User: The target is an ester cyclase from a Nitrososphaeraceae archaeon.

Target sequence: MPSPGGTSLEEGNKTLIRSFTDEIFNEHNLSSIEEYFGLESVEGSPQAGKGGEGFKQFLNDFFEAFPDMHTTIDQIVAENNLVMIFLIGSGTHRGEFRGTPATNKSVNIKSADLYKIEDGIITGHWDVVDQLNLLKQTRTLLSEPVG

Starting binder: MEELKEQVEKDEREIIRLSKLNLELLKMVKSARAKSISKAQKFFEKSGKYQKEIDELVKRQDKLQEEIEEEEEQ

This is the structural model for those sequences.
């Protein structure tokens, strides 16, 4: 039961988040949010809503705009009932996203997500996204005018 | 017209500033990942605030751009 480098609970939580991440960010299977998020609210994320509904809506819009997004896990770590995961996404800007028409440019998106897990259920979700790089790749910015 | 274009530029500078703060928060989260996940939660929460501010500014920028286009059609 005990293993070097982590508790059984922490290893189980990391496995759950790896599976969830692959289902969402590689298979684009958004119904998994309902399966992994309980009916209770998630906390702290502007995309959050009851049972992950805000996150689901954000991801639906996101994958419509980037339908070929493929995500690699850079690192995953756990502490008690928290899991932090670092992601690198690659895809193509094929549709409108947050007002920006498709540019057909390749994008590379780095982010970190924090999950709180209780009894195998995600009860909280937060993220940090490298929005500067995303904006540079998908919008024309004043600090980087293009000819 | 000029006032609208100046506001769009001002809002974009704020969007960029907040986005740079989010990049710094990502670096801080990476620094904290080994044995300080609970300490990193505050960086995630602060980033959520900045992401909301960015979303609001982008939405306003889109509306201002529509107003500029309407005035240029006259």
């Amino acid at each position: 039961m005990p293993s070097p480098g982590g508790t059984s609970l922490e290893e189980g939580n990391k496995t759950l988040i790896r599976s969830f991440t692959d289902e969402i960010f590689n298979e684009h299977n958004l119904s998994s949010i309902e399966e992994y998020f309980g009916l209770e609210s998630v906390e702290g994320s502007p995309q959050a809503g009851k049972g992950g509904e805000g996150f689901k809506q954000f991801l639906n819009d996101f994958f419509e705009a980037f339908p070929d997004m493929h995500t690699t896990i850079d690192q995953i770590v756990a502490e008690n009932n928290l899991v932090m995961i670092f992601l690198i996404g690659s895809g193509t800007h094929r549709g409108e996203f947050r007002g920006t028409p498709a540019t057909n440019k390749s994008v590379n998106i780095k982010s970190a997500d924090l999950y709180k897990i209780e009894d195998g259920i995600i009860t909280g979700h937060w993220d940090v996204v490298d929005q500067l790089n995303l904006l540079k790749q998908t919008r024309t910015l004043l600090s980087e005018p293009v000819g | 017209m000029e006032e609208l274009k100046e506001q769009v530029e001002k809002d974009e500078r704020e969007i960029i500033r907040l986005s740079k703060l989010n990049l710094e928060l990502l670096k801080m989260v990476k620094s904290a990942r080994a044995k300080s996940i609970s300490k990193a939660q505050k960086f995630f929460e602060k980033s959520g605030k900045y992401q909301k501010e960015i979303d609001e500014l982008v939405k306003r920028q889109d509306k201002l751009q529509e107003e500029i286009e309407e005035e240029e059609e006259q």

Reply: All structures and binding outcomes here are computed, and none has been measured.

User: The first step mutates binder glycine 48 to methionine and aspartate 62 to asparagine. Gly48 grazes target Gly44 and Pro46; Asp62 pairs with target Arg139. Should this variant bind worse?

Reply: No, it should bind better, and it becomes the template, the design that further mutations build on. Met48 packs against target Ser45, Pro46 and Trp126, plausibly filling empty space. Asn62 trades the salt bridge for a hydrogen bond to target Gly99's backbone. Either could contribute.

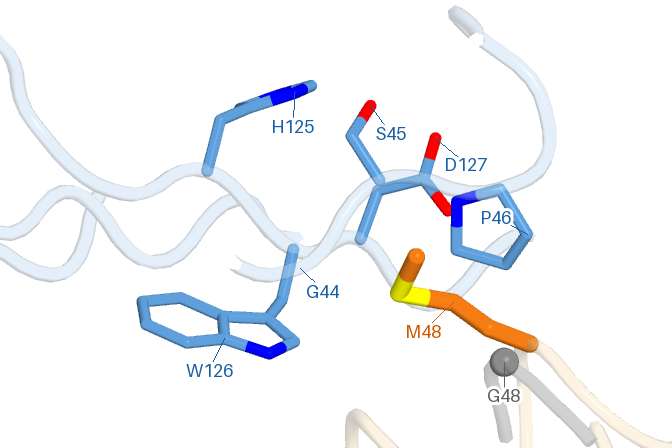
Glycine 48 to methionine near target Pro46 and Trp126, with the old side chain gray, the new orange and target residues blue. Dashes in these pictures mark polar contacts in a single prediction; the discussion ignores those that don't recur across predictions.

User: What happens with serine 19 to tryptophan, isoleucine 37 to leucine and glutamine 51 to threonine? Ser19 touches target Leu132, Ile37 lies against target Val77 and Met84, and Gln51 hydrogen-bonds to target Arg98 and Asp127.

Reply: Predicted binding deteriorates, so the template stays. Trp19 adds a hydrogen bond to target Asp130 and Leu37 keeps its packing, but the shorter Thr51 loses its hydrogen bonds, the likeliest cost.

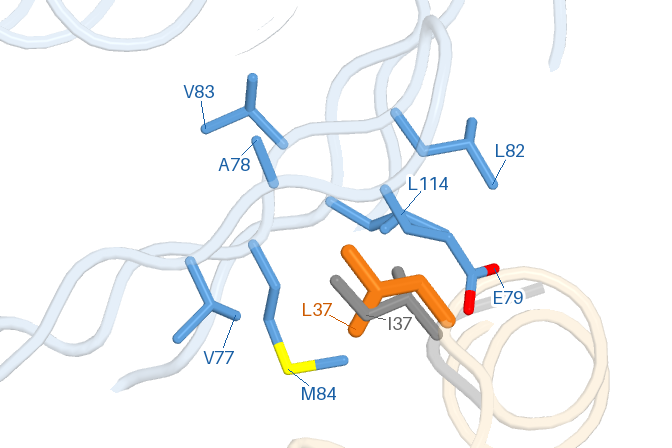
Isoleucine 37 to leucine beside target Val77, Leu82 and Met84.

User: Is glutamine 41 to tryptophan with phenylalanine 44 to arginine neutral? Both old residues touch target Leu114 and Trp126, and Phe44 also covers target Met84 and Val128.

Reply: No, it is predicted to be highly detrimental and is dropped. No reliable bound arrangement emerges. Arginine would bring charge into a largely hydrophobic patch, though tryptophan's bulk may also interfere.

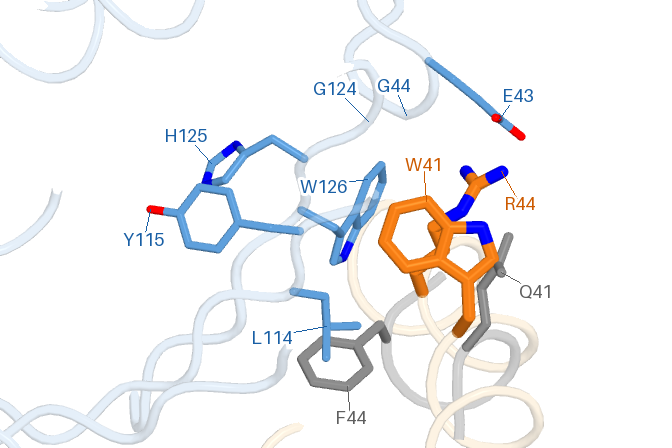
Phenylalanine 44 to arginine and glutamine 41 to tryptophan near target Leu114 and Trp126.

User: Do valine 29 to tryptophan and valine 58 to aspartate cost anything? The valines touch target Phe86 and Gly99, respectively.

Reply: Yes, much predicted binding is lost, and neither is kept. Trp29 reaches further, to target Met84, Ala112 and Val128, but Asp58 only brushes target Arg98, and binder Gln51 loses hydrogen bonds. Crowding or a poorly paired charge could be responsible.

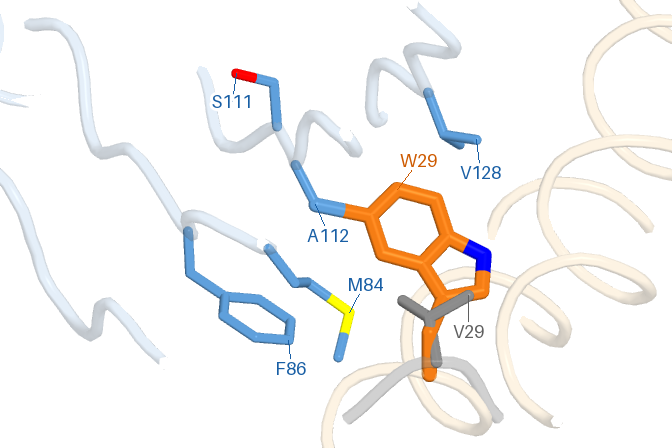
Valine 29 to tryptophan near target Met84 and Phe86.

User: Do glutamate 12 to leucine, leucine 26 to glutamate and lysine 52 to tyrosine leave binding unchanged? Glu12 touches target Leu141 and Leu142, Leu26 touches target Ser111 and Val128, and Lys52 has no steady partner.

Reply: No, predicted binding goes down, so the template stands. Glu26 sits near target Asp130, suggesting charge repulsion. Leu12 loses target Leu142, and Tyr52 finds no partner.

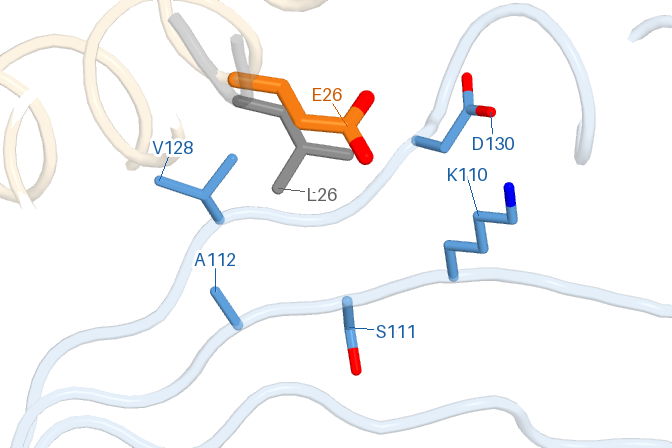
Leucine 26 to glutamate near target Val128 and Asp130.

User: Describe binding with serine 36 to asparagine, alanine 40 to proline and glutamine 51 to lysine. Ser36 grazes target Glu79, Ala40 grazes target Met84, and Gln51 bonds to target Arg98 and Asp127.

Reply: The variant is expected to bind far more weakly and is discarded. Asn36 changes little. Lys51 forms a salt bridge with target Asp127 but loses the backbone hydrogen bond there. Pro40 packs on target Met84, yet may distort the binder's second helix.

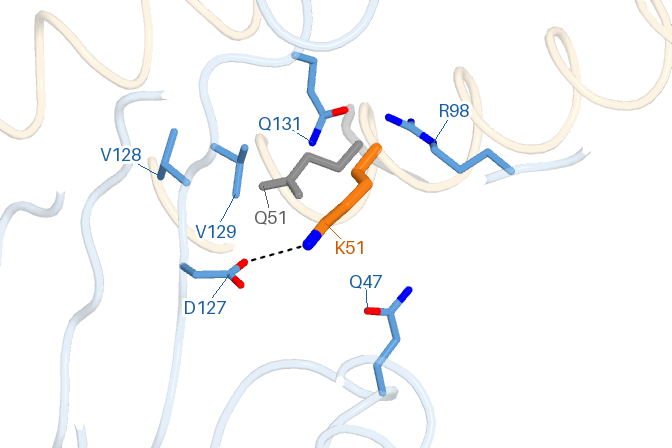
Glutamine 51 to lysine near target Arg98 and Asp127.

User: Should glutamate 12 to valine with serine 47 to lysine bind worse? Glu12 rests on target Leu141 and Leu142, Ser47 on target Val128.

Reply: Yes, far worse in the prediction, so we keep the template. Val12 loses target Leu142. Lys47 pairs with target Asp127 but approaches the positive target Arg98, and may crowd binder Met48 and Gln51, which both lose contacts.

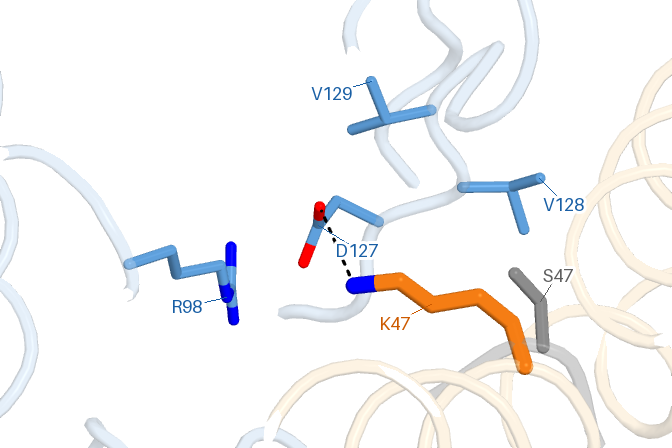
Serine 47 to lysine near target Arg98, Asp127 and Val128.

User: What happens with alanine 34 to lysine, serine 47 to alanine and aspartate 55 to isoleucine? Ala34 has no steady partner, Ser47 touches target Val128, and Asp55 forms a salt bridge with target Arg98.

Reply: Predicted binding improves, making this the template. Ile55 packs against target Gln47 and Arg98, Ala47 stays on target Val128, and Lys34 has no steady contact. Nonpolar packing may outweigh the lost salt bridge, and alanine favors helices, but their shares are unknown.

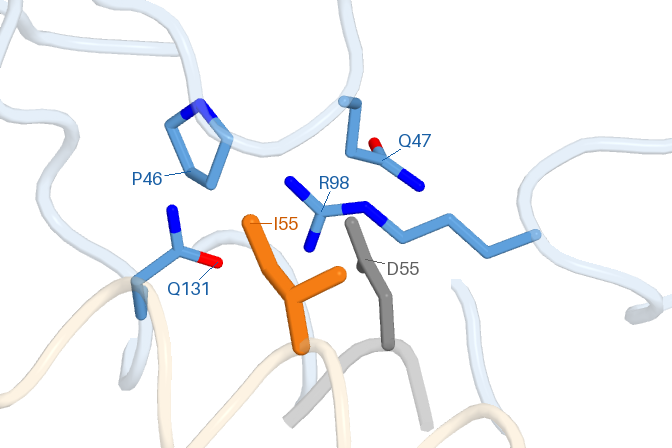
Aspartate 55 to isoleucine near target Gln47 and Arg98.

User: Is lysine 5 to serine with phenylalanine 44 to tyrosine neutral? Lys5 skims target Gly147; Phe44 fills the patch around target Trp126.

Reply: Yes, it is predicted to be about neutral, and the template remains. Ser5 makes no steady contact. Tyr44 preserves the ring's packing, probably what matters, and adds a hydrogen bond to target Asp113's backbone without evident benefit.

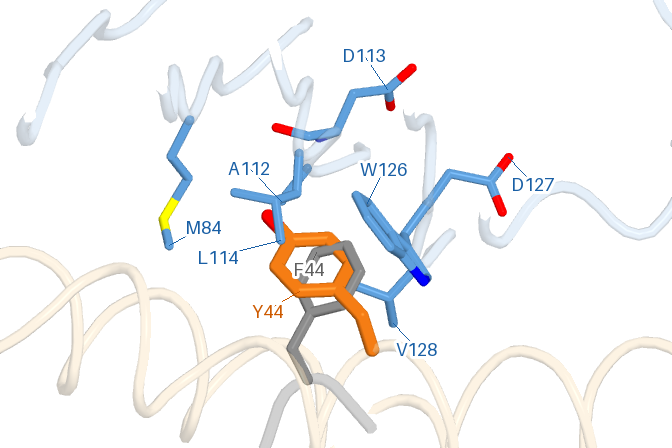
Phenylalanine 44 to tyrosine near target Asp113 and Trp126.

User: Do arginine 33 to methionine and lysine 39 to glutamate cost anything? Arg33 hydrogen-bonds to target Gln75 and touches target Phe86; Lys39 has no steady partner.

Reply: No, the variant gains predicted binding and becomes the template. Met33 packs on target Gln75, Val77, Met84, Ile85 and Phe86, a mostly hydrophobic strand surface that likely suits it better than arginine. Glu39 has no steady contact, though an indirect contribution is possible.

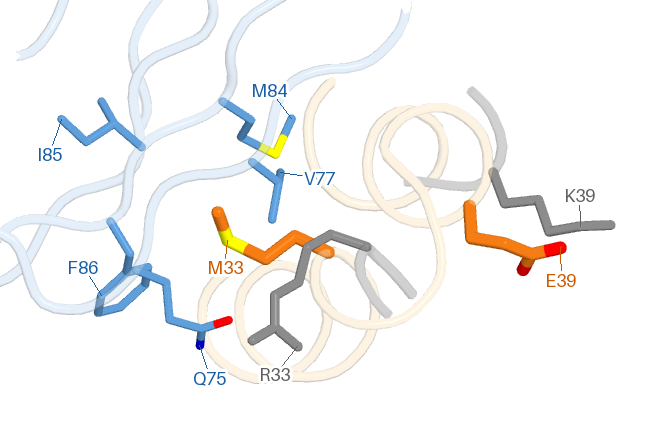
Arginine 33 to methionine and lysine 39 to glutamate, with target Val77, Met84 and Phe86.

User: Do lysine 34 to proline and alanine 40 to valine leave binding unchanged? Lys34 now touches target Gln75, and Ala40 target Met84.

Reply: No, predicted binding falls sharply, and both are dropped. Pro34 loses its contact and may disrupt the binder's first helix. Val40 still touches target Met84, but may fit less comfortably.

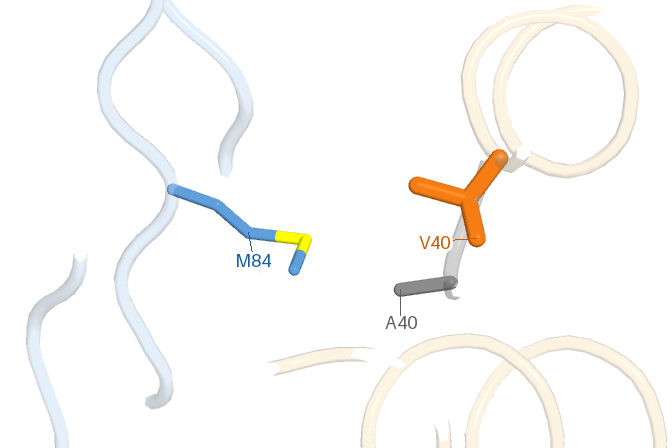
Alanine 40 to valine beside target Met84.

User: Describe binding with serine 19 to glycine and leucine 26 to isoleucine. Ser19 touches target Leu132; Leu26 contacts target Phe86, Ser111, Ala112, Val128 and Asp130.

Reply: It should bind much like the template, which stays. Gly19 hardly reaches target Leu132, while Ile26 retains target Phe86, Val128 and Asp130. Similar hydrophobic coverage apparently suffices.

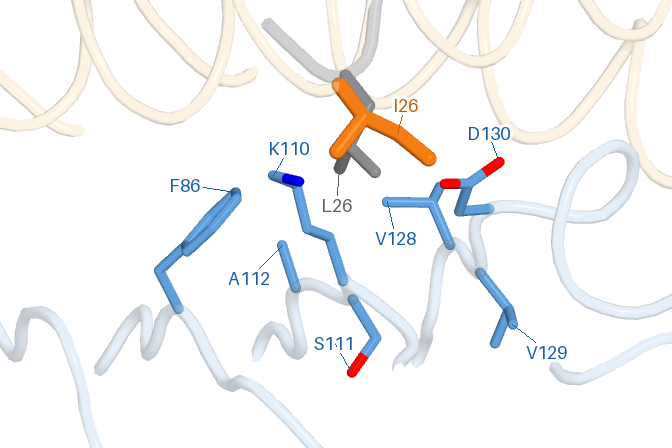
Leucine 26 to isoleucine near target Phe86 and Val128.

User: Should isoleucine 16 to methionine with asparagine 22 to tryptophan bind worse? Ile16 touches target Leu141; Asn22 hydrogen-bonds to target Gln131's backbone.

Reply: Yes, it should bind far worse, so neither is kept. Met16 shifts to target Leu132, and Trp22 exchanges the hydrogen bond for packing on target Val128 to Asp130. Binder Glu12 loses its bonds to target Ser143, perhaps because the helix sits differently.

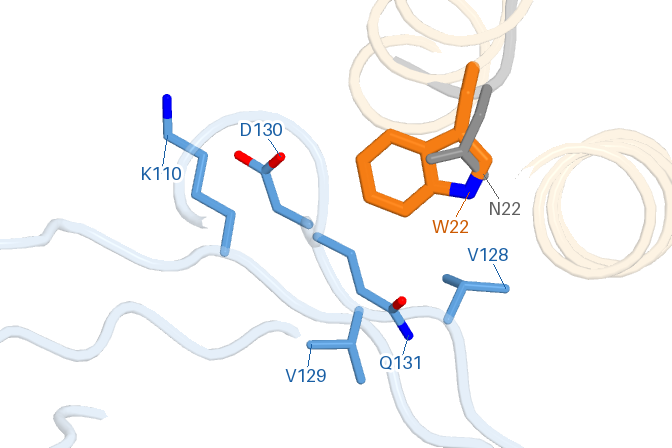
Asparagine 22 to tryptophan near target Val128, Asp130 and Gln131.

User: What happens with glutamate 12 to glutamine, lysine 34 to arginine and alanine 40 to leucine? Glu12 hydrogen-bonds to target Leu142 and Ser143, Lys34 touches target Gln75, and Ala40 target Met84.

Reply: Predicted binding deteriorates, leaving the template in place. Gln12 only packs on target Leu142, Arg34 loses its contact, and Leu40 gains no new partner. Lost hydrogen bonds or extra bulk could explain it.

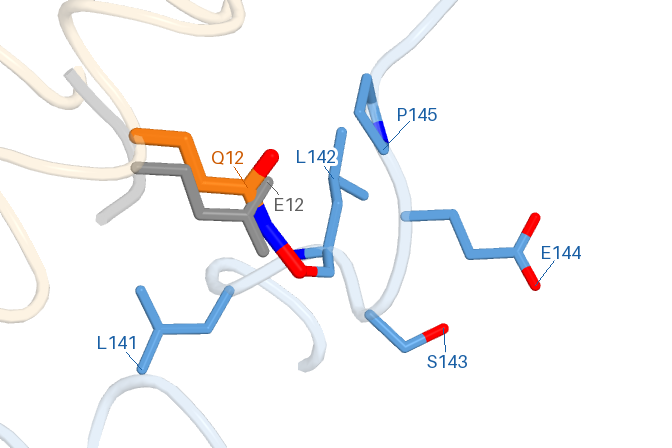
Glutamate 12 to glutamine near target Leu142 and Ser143.

User: Is phenylalanine 44 to glycine with isoleucine 54 to tryptophan neutral? Phe44 covers the patch around target Trp126; Ile54 touches target Gln131.

Reply: No, it is predicted to be detrimental and is dropped. Gly44 leaves the patch almost bare, which Trp54's added contacts with target Arg98 and Leu135 apparently cannot offset.

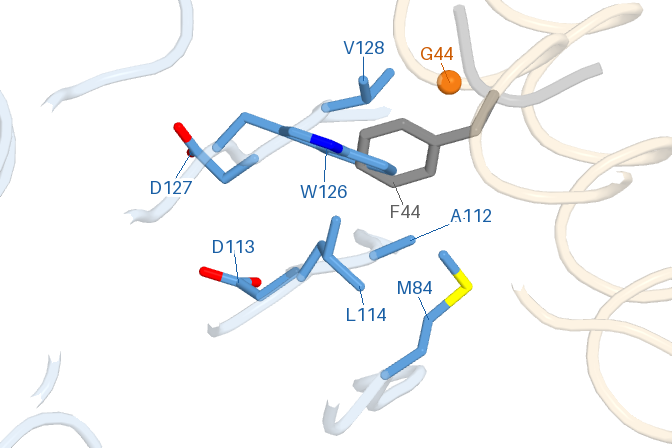
Phenylalanine 44 to glycine near target Met84, Trp126 and Val128.

User: Do isoleucine 16 to aspartate, alanine 47 to isoleucine and glutamine 51 to tyrosine cost anything? Ile16 touches target Leu141, Ala47 touches target Val128, and Gln51 hydrogen-bonds to target Asp127, Val129 and Gln131.

Reply: Yes, the predicted loss is large, so the template stands. Asp16 swaps hydrophobic packing for a salt bridge with target Lys136, and Ile47 adds bulk without new partners. Tyr51 packs on target Pro46 and Gln131 but loses the hydrogen bonds, a likely contributor.

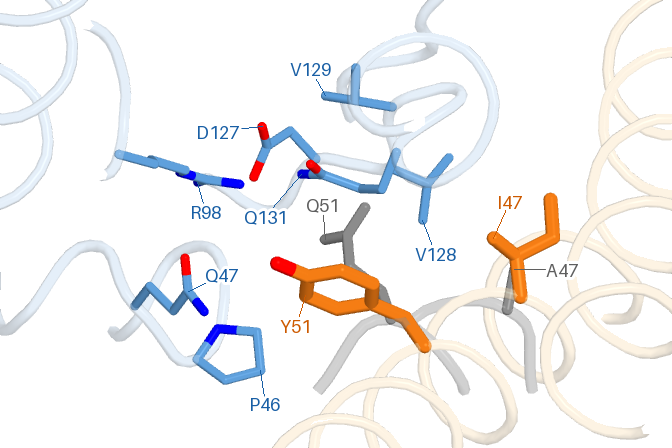
Glutamine 51 to tyrosine and alanine 47 to isoleucine near target Asp127, Val128 and Gln131.

User: Do lysine 30 to arginine and asparagine 62 to threonine leave binding unchanged? Lys30 pairs with target Asp74 and touches target Phe86; Asn62 hydrogen-bonds to target Arg98 and Arg139.

Reply: Yes, predicted binding is about unchanged, and the template stays. Arg30 keeps both contacts and adds a backbone hydrogen bond to target Gln75. Thr62 loses its bonds, so they may be dispensable or compensated.

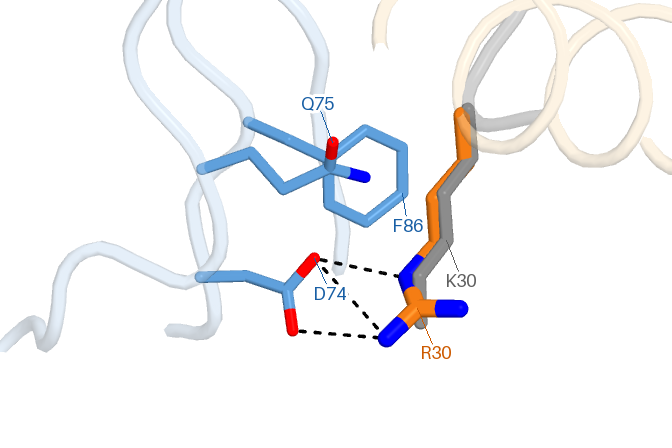
Lysine 30 to arginine near target Asp74, Gln75 and Phe86.

User: Which design is best overall, and what does this target want?

Reply: The template from step ten is best, with far better predicted binding than the start. It carries Met33, Lys34, Glu39, Ala47, Met48, Ile55 and Asn62.

Final binder: MEELKEQVEKDEREIIRLSKLNLELLKMVKSAMKKSISEAQKFFEKAMKYQKEIIELVKRQNKLQEEIEEEEEQ

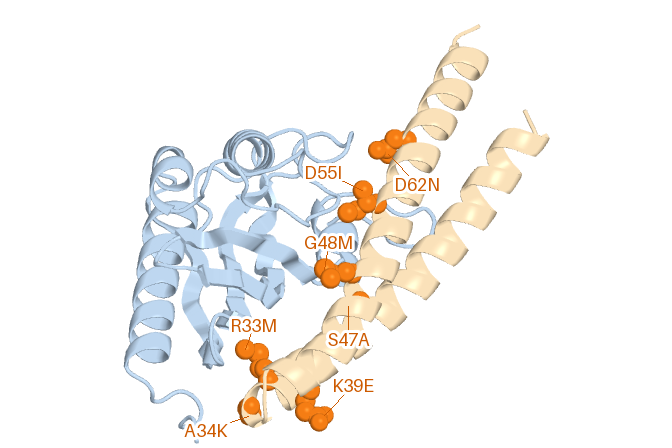
The final complex, with the target pale blue, the binder pale orange and side chains differing from the start as orange spheres.

The predictions favor hydrophobic coverage of the target's strands: an aromatic ring at binder position 44, leucine or isoleucine at 26, a similar side chain at 37, and methionine at 33 and 48. Nearby, they favor Ile55 beside target Pro46 and Gln47, Ile16 on target Leu141, and small residues at binder positions 40 and 47.

Around that packing, they favor binder Gln51 bonding to target Asp127, Val129 and Gln131, binder Glu12 holding the target's Leu142 and Ser143, and binder Asn22 reaching target Gln131's backbone. Lysine or arginine at binder position 30 complements target Asp74.

They disfavor prolines within the helices, charges at binder positions 16, 26, 44, 47 and 58, and tryptophan at 22, 29 or 41. Because every step combines mutations, these preferences remain inferences.